Q: The target is a cell wall hydrolase SleB domain-containing protein from Alphaproteobacteria.

Target sequence: MNEAQLVLARTAYGEARGEGYAGMQAVANVVMRRATLGGWWGDSVISVCMKKAQFTAWNQNDPNAALIRTKEPNKGDALFDLAYEIAGLAIAGDLPDVTGGATHYYNPRIVTPTWISAFNETAVVGQHRFGVA

Starting minibinder: QQYDYDVNDPDFREYLIDALKEVKAYLKKEYGLKFKVDYSSDKLIKGFYKLLKKSGEGGPDPNNPEFRKELQKVLKLQ

Predicted starting complex, target first:
């Protein structure tokens, strides 16, 4: 079992399963970009995904996060199977970047983030704006 | 995907405290910023939670000057 692939799949699924393949692809794109940049973000797929307060799937005491952390491929969850495929492509370097090199994203219906004044939008995927800040 | 958790839940408070410790350590290492944190302060922890909710769905970025400015306001609550 590829631990990094499983962690990334759970991360993308938790963040964007309601926005389908493209949404989960975009989240995986951001994770891979952050892992490349390092610094605050972390320097591996696993450390980027699991950094406190970054991604929903790893929030402590969230019942939805706890359920997401039980997901495995080929267990009857077609959206998770897609997330697992996306994660595999991302780790292999074969996942196209649909975010334009984004490091940040937000849903403007939910939040105006602290970094918004530095934000340069590079893509819109589903309900989310992607960009660099 | 915002934090709608009970900040009075001890496990969630520990999660928030751990996140704040990571931010503090990073700001010291990267920016030389030193400050005291009273992790028992209810006002501080609630203020930090509100700051985290303002961070978009990819989480906080302490490299951002506005985040650091907002954190200074949170520190004044303790």
């Amino acid at each position: 079992m590829n631990e990094a692939q499983l962690v990334l799949a759970r991360t993308a699924y938790g963040e964007a399963r309601g926005e389908g393949y493209a949404g989960m692809q975009a989240v995986a794109n951001v994770v891979m970009r952050r892992a490349t940049l390092g610094g605050w973000w972390g320097d591996s797929v696993i450390s980027v995904c699991m950094k406190k307060a970054q991604f929903t799937a790893w929030n402590q005491n969230d019942p939805n996060a706890a359920l997401i952390r039980t997901k495995e491929p080929n267990k009857g969850d077609a959206l998770f199977d897609l997330a697992y495929e996306i994660a595999g492509l991302a780790i292999a370097g074969d996942l196209p970047d649909v975010t334009g090199g984004a490091t940040h994203y937000y849903n403007p219906r939910i939040v105006t983030p602290t970094w918004i004044s530095a934000f340069n939008e590079t893509a819109v995927v589903g309900q989310h704006r992607f960009g660099v800040a | 995907q915002q934090y709608d958790y009970d900040v009075n839940d001890p496990d969630f408070r520990e999660y928030l405290i751990d996140a704040l410790k990571e931010v503090k350590a990073y700001l010291k290492k990267e920016y030389g910023l030193k400050f005291k944190v009273d992790y028992s302060s209810d006002k501080l922890i609630k203020g930090f939670y509100k700051l985290l909710k303002k961070s978009g769905e990819g989480g906080p970025d302490p490299n951002n000057p506005e985040f650091r400015k907002e954190l200074q306001k949170v520190l004044k609550l303790q």

A: All structures and outcomes here are computed rather than measured, with changes in binding judged by how a structure prediction model scores each variant's interface.

Q: The binder's loop residue Asp61 rests against the target's Trp41 and His104 and hydrogen-bonds to that histidine. What does D61N do?

A: The design is far inferior by the score, and the model cannot place it reliably on the target. Asparagine is nearly the same size as aspartate, which suggests that the charge or the hydrogen-bonding pattern of the carboxylate matters.

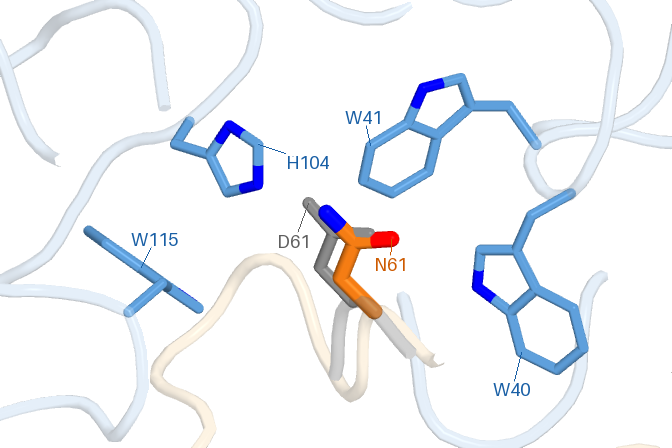
D61N beside target Trp40, Trp41, His104 and Trp115, with the old side chain gray, the new one orange and target residues blue. These views use one predicted model apiece and draw its polar contacts as dashes; the text counts only contacts that most of the models share.

Q: In the same binder loop, Glu57 touches and hydrogen-bonds to target Tyr105 and His128. How does E57Y fare?

A: By the score, it is inferior to the incumbent, which is still the starting design. Tyrosine keeps the main-chain pairing with target Tyr105 and spreads onto Tyr106, Asn107 and Ile110, but loses the hydrogen bond to His128. The added surface apparently fails to repay the lost polar contact.

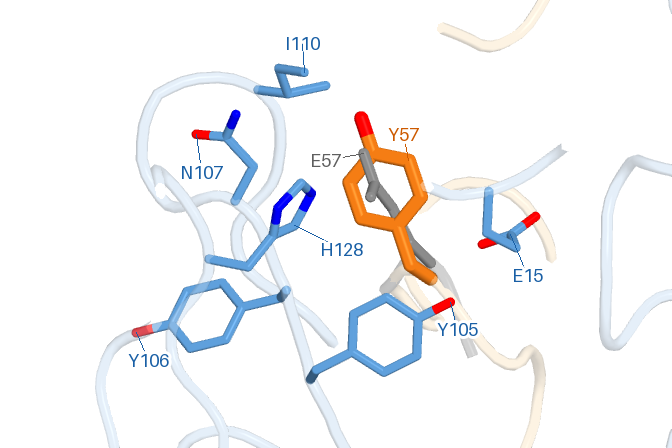
E57Y with target Tyr105, Tyr106, Asn107, Ile110 and His128.

Q: What if E57L replaces that glutamate while G59P changes a binder loop glycine that grazes target Ala53, Gln54 and Trp115?

A: The pair scores as far inferior, with no dependable binding arrangement. Proline may forbid a backbone shape that glycine allows, though this design cannot separate the two mutations.

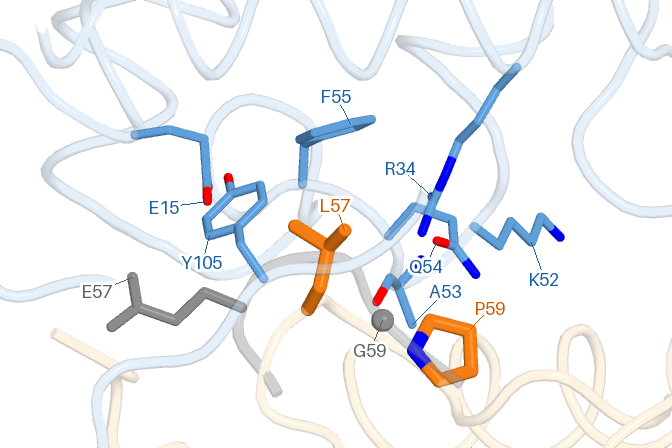
E57L and G59P near target Arg34, Ala53, Gln54 and Tyr105.

Q: Tyr26, in the binder's first helix, lies against target Trp40. What about Y26E?

A: It is far inferior by the score, and its placement is uncertain. A charged glutamate is probably a poor substitute for an aromatic ring against the broad face of tryptophan.

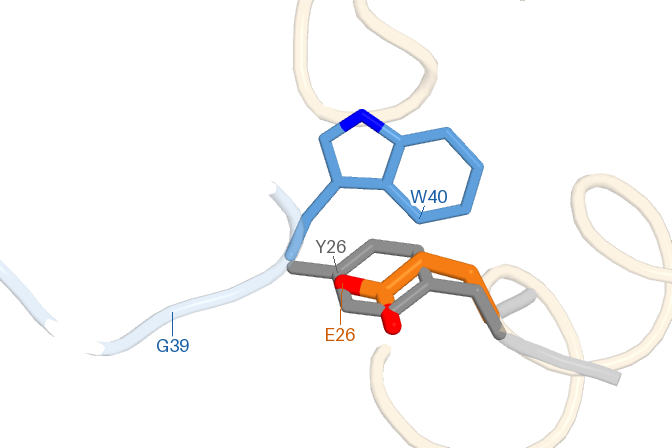
Y26E next to target Gly39 and Trp40.

Q: The binder's loop residue Pro62 also meets target Trp40. How do Y26N and P62L do together?

A: The score puts them far below the incumbent, and no trustworthy complex emerges. Both mutations alter partners of the same tryptophan, so disturbed packing there is plausible, but either could be responsible.

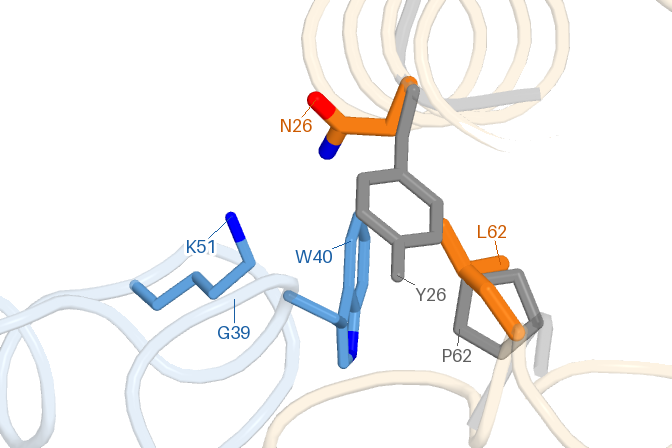
Y26N and P62L, overlaid on the incumbent's pose, near target Gly39, Trp40 and Lys51.

Q: Suppose P62K changes that proline, along with L51F at a second-helix position that only brushes target Thr114?

A: This design is far inferior by the score and has no reliable pose. Losing the rigid proline beside target Trp40 may be the cause, although the bulkier phenylalanine cannot be excluded.

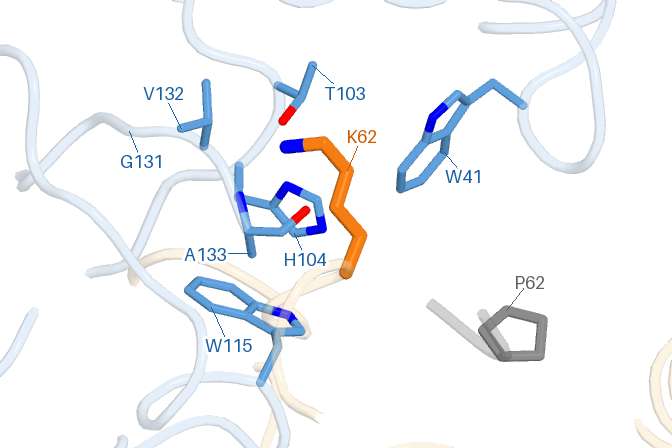
P62K, overlaid on the incumbent's pose, with target Trp41, His104 and Trp115.

Q: Back at binder Asp61, the partner of target Trp41 and His104, what does D61F give?

A: A far inferior score, with the binder's position unresolved. Since both a similar-sized amide and a large ring fare badly, the site seems to call for aspartate's compact, charged group.

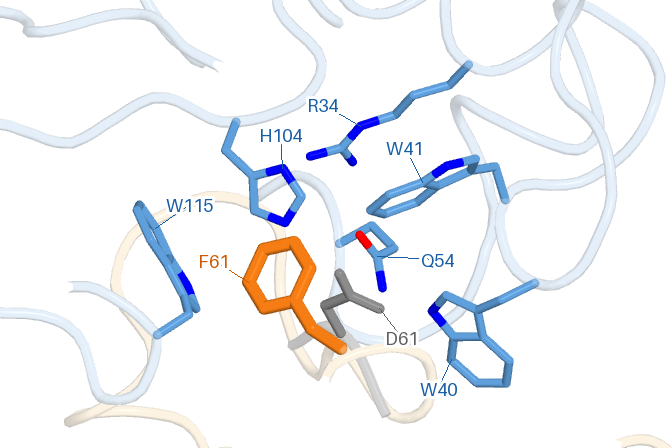
D61F among target Arg34, Trp40, Trp41, His104 and Trp115.

Q: Near the binder's N-terminus, Gln2 contacts target Ile110, while Tyr3 has no consistent partner. What follows from Q2R with Y3L?

A: The score is essentially level, so the incumbent stays. Arg2 holds no lasting contact, Leu3 skims target Asp62 and Asn64, and binder Asp9 loses its hydrogen bond to target Asn61. The lost contacts appear to contribute little in this design.

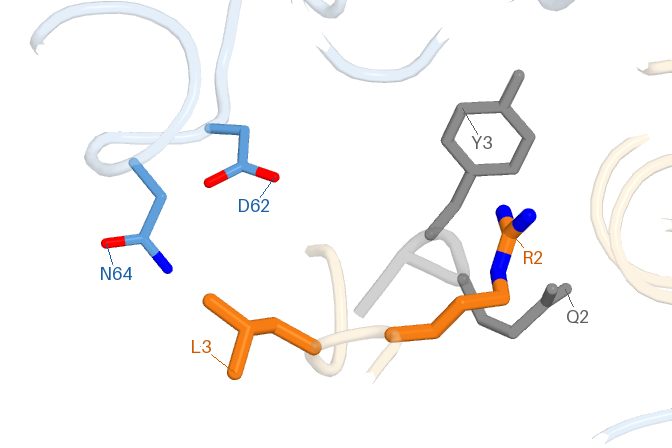
Q2R and Y3L near target Asp62 and Asn64, with the old binder overlaid on the new pose.

Q: The binder's loop residue Tyr5 touches and hydrogen-bonds to target Asn59 and Asp62. What happens with Y5E plus G59Y, at the glycine near target Gln54?

A: By the score the combination is far inferior, and the model finds no convincing fit. Glutamate might repel target Asp62, or tyrosine might crowd the space around the glycine.

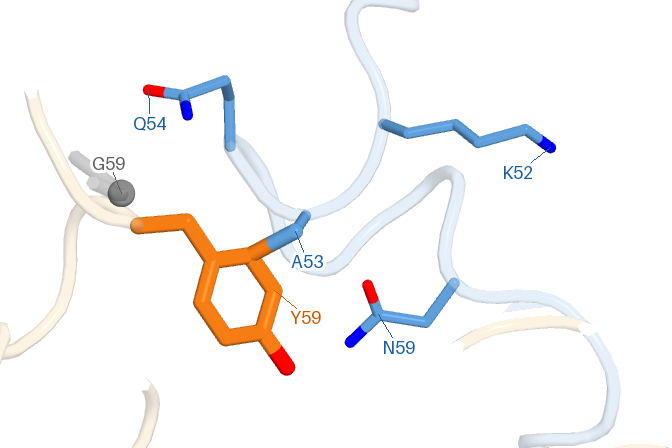
G59Y with target Lys52, Ala53, Gln54 and Asn59.

Q: And E57L alone, at the glutamate bonded to target Tyr105 and His128?

A: It scores as inferior. Leucine touches both residues and keeps the main-chain pairing with Tyr105, but, like tyrosine, it loses the His128 hydrogen bond, a likely shared cause. Binder Asp9 also loses its bond to target Asn61. The drop is smaller than with G59P included, implying that the proline does harm of its own.

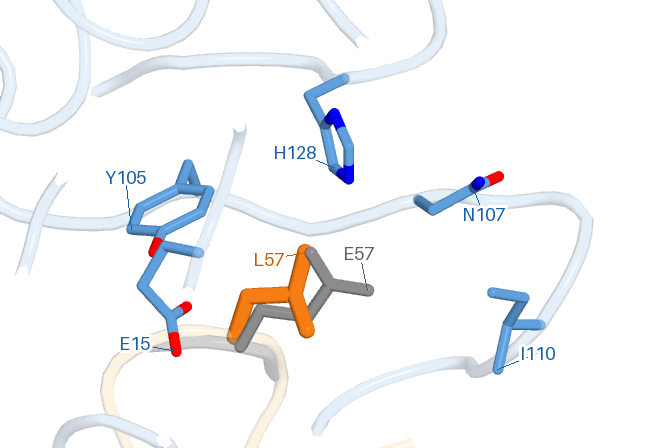
E57L beside target Tyr105, Asn107, Ile110 and His128.

Q: The binder's loop residue Pro60 sits on target Ala53 and makes backbone hydrogen bonds to Trp40 and Gln54. How about P60D with Y26L, which replaces the ring lying against that tryptophan?

A: The result is far inferior by the score, with no credible docking. The loop may lose useful stiffness, and leucine may cover the tryptophan less well, but their shares are unknown.

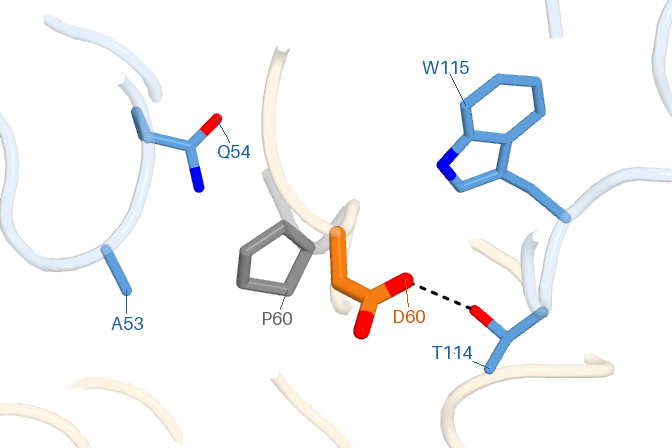
P60D near target Ala53, Gln54, Thr114 and Trp115.

Q: Ala19, in the binder's first helix, makes only glancing contact with target Lys52 and Ala53. What does A19E do?

A: Its score is far inferior, and the complex is too uncertain to read. Despite the nearby lysine, there is probably too little room for a longer, charged side chain.

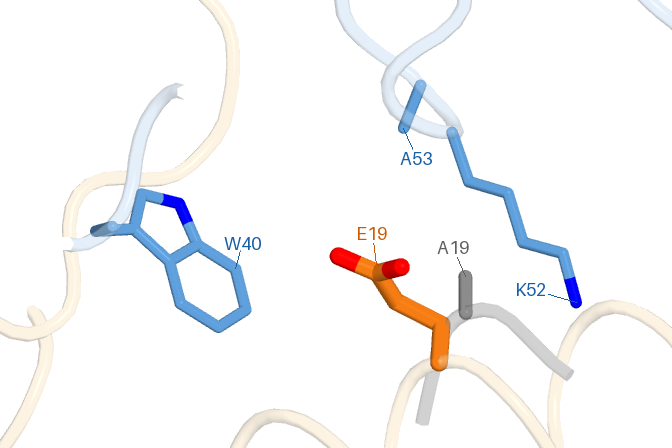
A19E with target Trp40, Lys52 and Ala53.

Q: What if A19E comes with D11E, at a first-helix position lightly touching target Gln60 and Asn61?

A: That too is far inferior by the score and lacks a settled pose. A19E alone is enough for such a drop, so little can be learned about D11E.

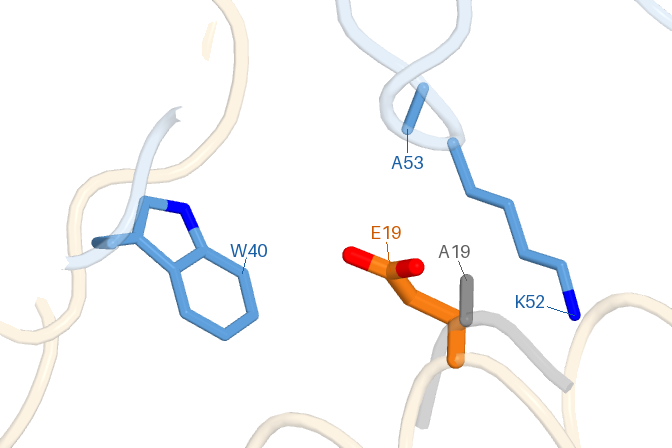
A19E in the paired design, beside target Trp40, Lys52 and Ala53.

Q: On the same helix, binder Tyr15 lies against target Lys52, Asn59 and Gln60, and hydrogen-bonds to Asn59 and the backbone of Ala53. How does Y15L compare?

A: It is superior by the score and becomes the incumbent. Leucine keeps the packing without the hydrogen bonds. Binder Phe12 now meets target Asn61, binder Asp18 forms a salt bridge with target Lys52, and binder Glu22 reaches target Trp40, while the binder's Tyr5, Asp9 and Leu52 lose contacts. The smaller side chain may let the helix settle more favorably.

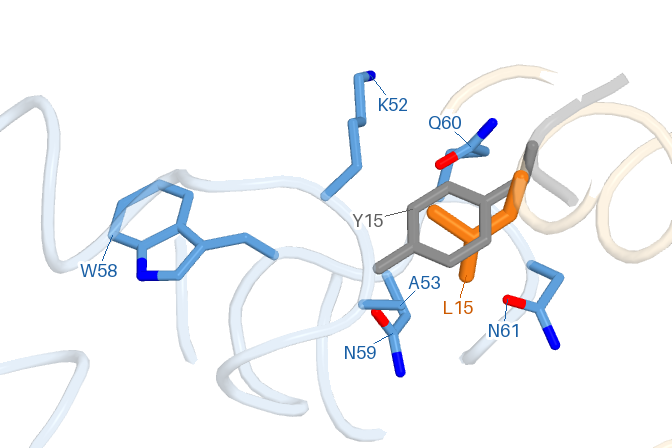
Y15L among target Lys52, Ala53, Asn59, Gln60 and Asn61.

Q: With Leu15 in place, binder Glu22 touches target Trp40 and Lys52 and forms a salt bridge with Lys51. Binder Glu57 touches target Tyr105 and hydrogen-bonds to His128. What of E22D with E57N?

A: The score rates this design superior, and both mutations carry forward. Asp22 retains only the Trp40 contact. Asn57 keeps its predecessor's contacts and restores main-chain pairing with Tyr105, while binder Lys54 gains packing against target Thr114. A short polar residue that still bonds to His128 plausibly suits the loop, though neither mutation is tested alone.

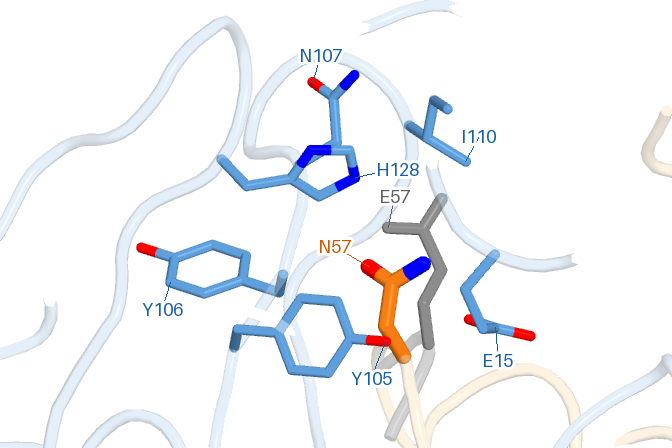
E57N with target Tyr105, Tyr106, Asn107 and His128.

Q: Binder Phe12, in the first helix, leans on target Asn61, and binder Gly59 now pairs backbone to backbone with target Gln54. What do F12V and G59E bring?

A: A design far inferior to the incumbent by the score. Val12 still touches Asn61, and Glu59 gains a salt bridge to target Arg34, but it meets Gln54 without the backbone bond. Binder Ser55 and Asn57 also lose their hydrogen bonds to the target. This points to a displaced loop, without clearing F12V.

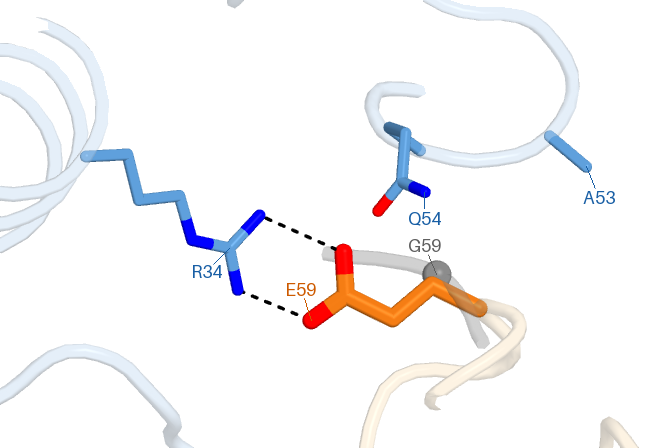
G59E beside target Arg34, Ala53 and Gln54.

Q: Tyr49, in the binder's second helix, has no persistent contact with the target. What happens with Y49Q?

A: By the score it is superior, making it the new incumbent. Gln49 has no stable target partner either. Elsewhere, binder Gln2 gains hydrogen bonds to target Gln54 and Asn59, binder Tyr3 bonds to the backbone of target Ala53, and binder Leu15 leaves target Lys52. The effect seems indirect, and contacts at the mutated position do not explain it.

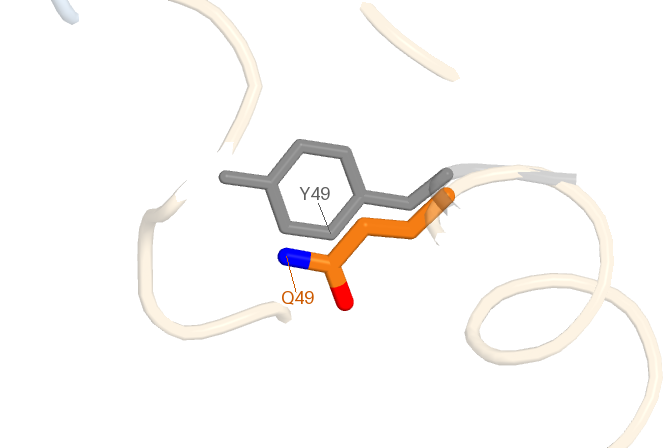
Y49Q, with no target residue near enough to draw.

Q: The binder's loop residue Gly58 hydrogen-bonds through its backbone to target Arg34 and Gln54. How does G58Y fare?

A: It comes out far inferior by the score. Tyrosine loses those bonds and merely grazes target Ala53, while binder Asp61 shifts from target Trp41 to Trp115. The loop probably needs glycine's small size or flexibility to sit properly.

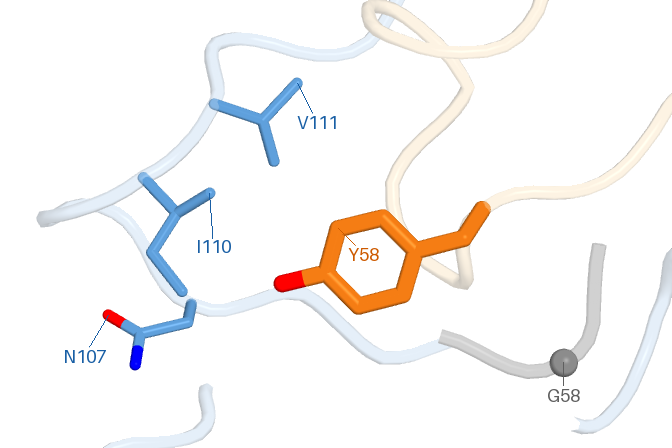
G58Y with target Asn107, Ile110 and Val111, the old binder overlaid on the new pose.

Q: Which design is best overall?

A: The one carrying Y15L, E22D, Y49Q and E57N. It is far superior to the start by the score, and its interface is predicted with confidence.

Final sequence: QQYDYDVNDPDFRELLIDALKDVKAYLKKEYGLKFKVDYSSDKLIKGFQKLLKKSGNGGPDPNNPEFRKELQKVLKLQ

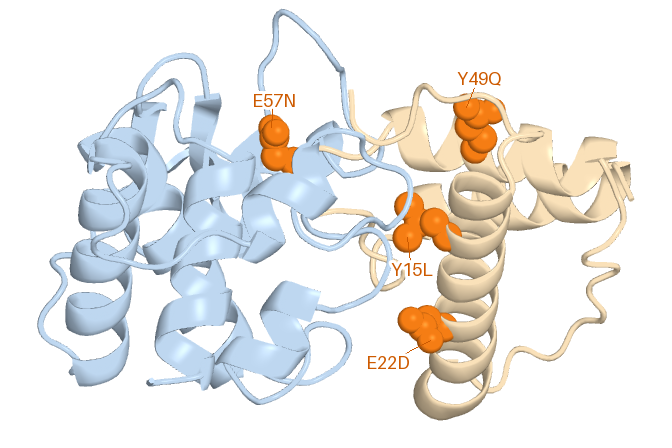
The whole final complex, with the target pale blue, the binder pale orange and side chains that differ from the start as orange spheres.

Q: What does this target want from a binder?

A: The predictions favor a closely fitting loop at binder positions 57 to 62. Position 57 does best with a polar side chain, asparagine or glutamate, that hydrogen-bonds to target His128 while lying on Tyr105. Glycines at 58 and 59 bring the backbone to target Arg34 and Gln54, and aspartate at 61 suits target His104 and Trp41. The binder's prolines at 60 and 62 seem worth keeping, though they are only changed alongside other mutations.

On the binder's first helix, the predictions favor leucine over tyrosine at 15, a small residue at 19, and aromatic Tyr26 against target Trp40, which binder Asp22, Val23 and Pro62 also cover. Binder Asp18 pairs with target Lys52, and away from the interface glutamine is preferred to tyrosine at binder position 49.

They disfavor bulk at the loop glycines, leucine or tyrosine at 57, asparagine or phenylalanine at 61, and glutamate at 19 or 26. Extra packing or a new salt bridge is not expected to improve binding when it costs the loop its hydrogen bonds.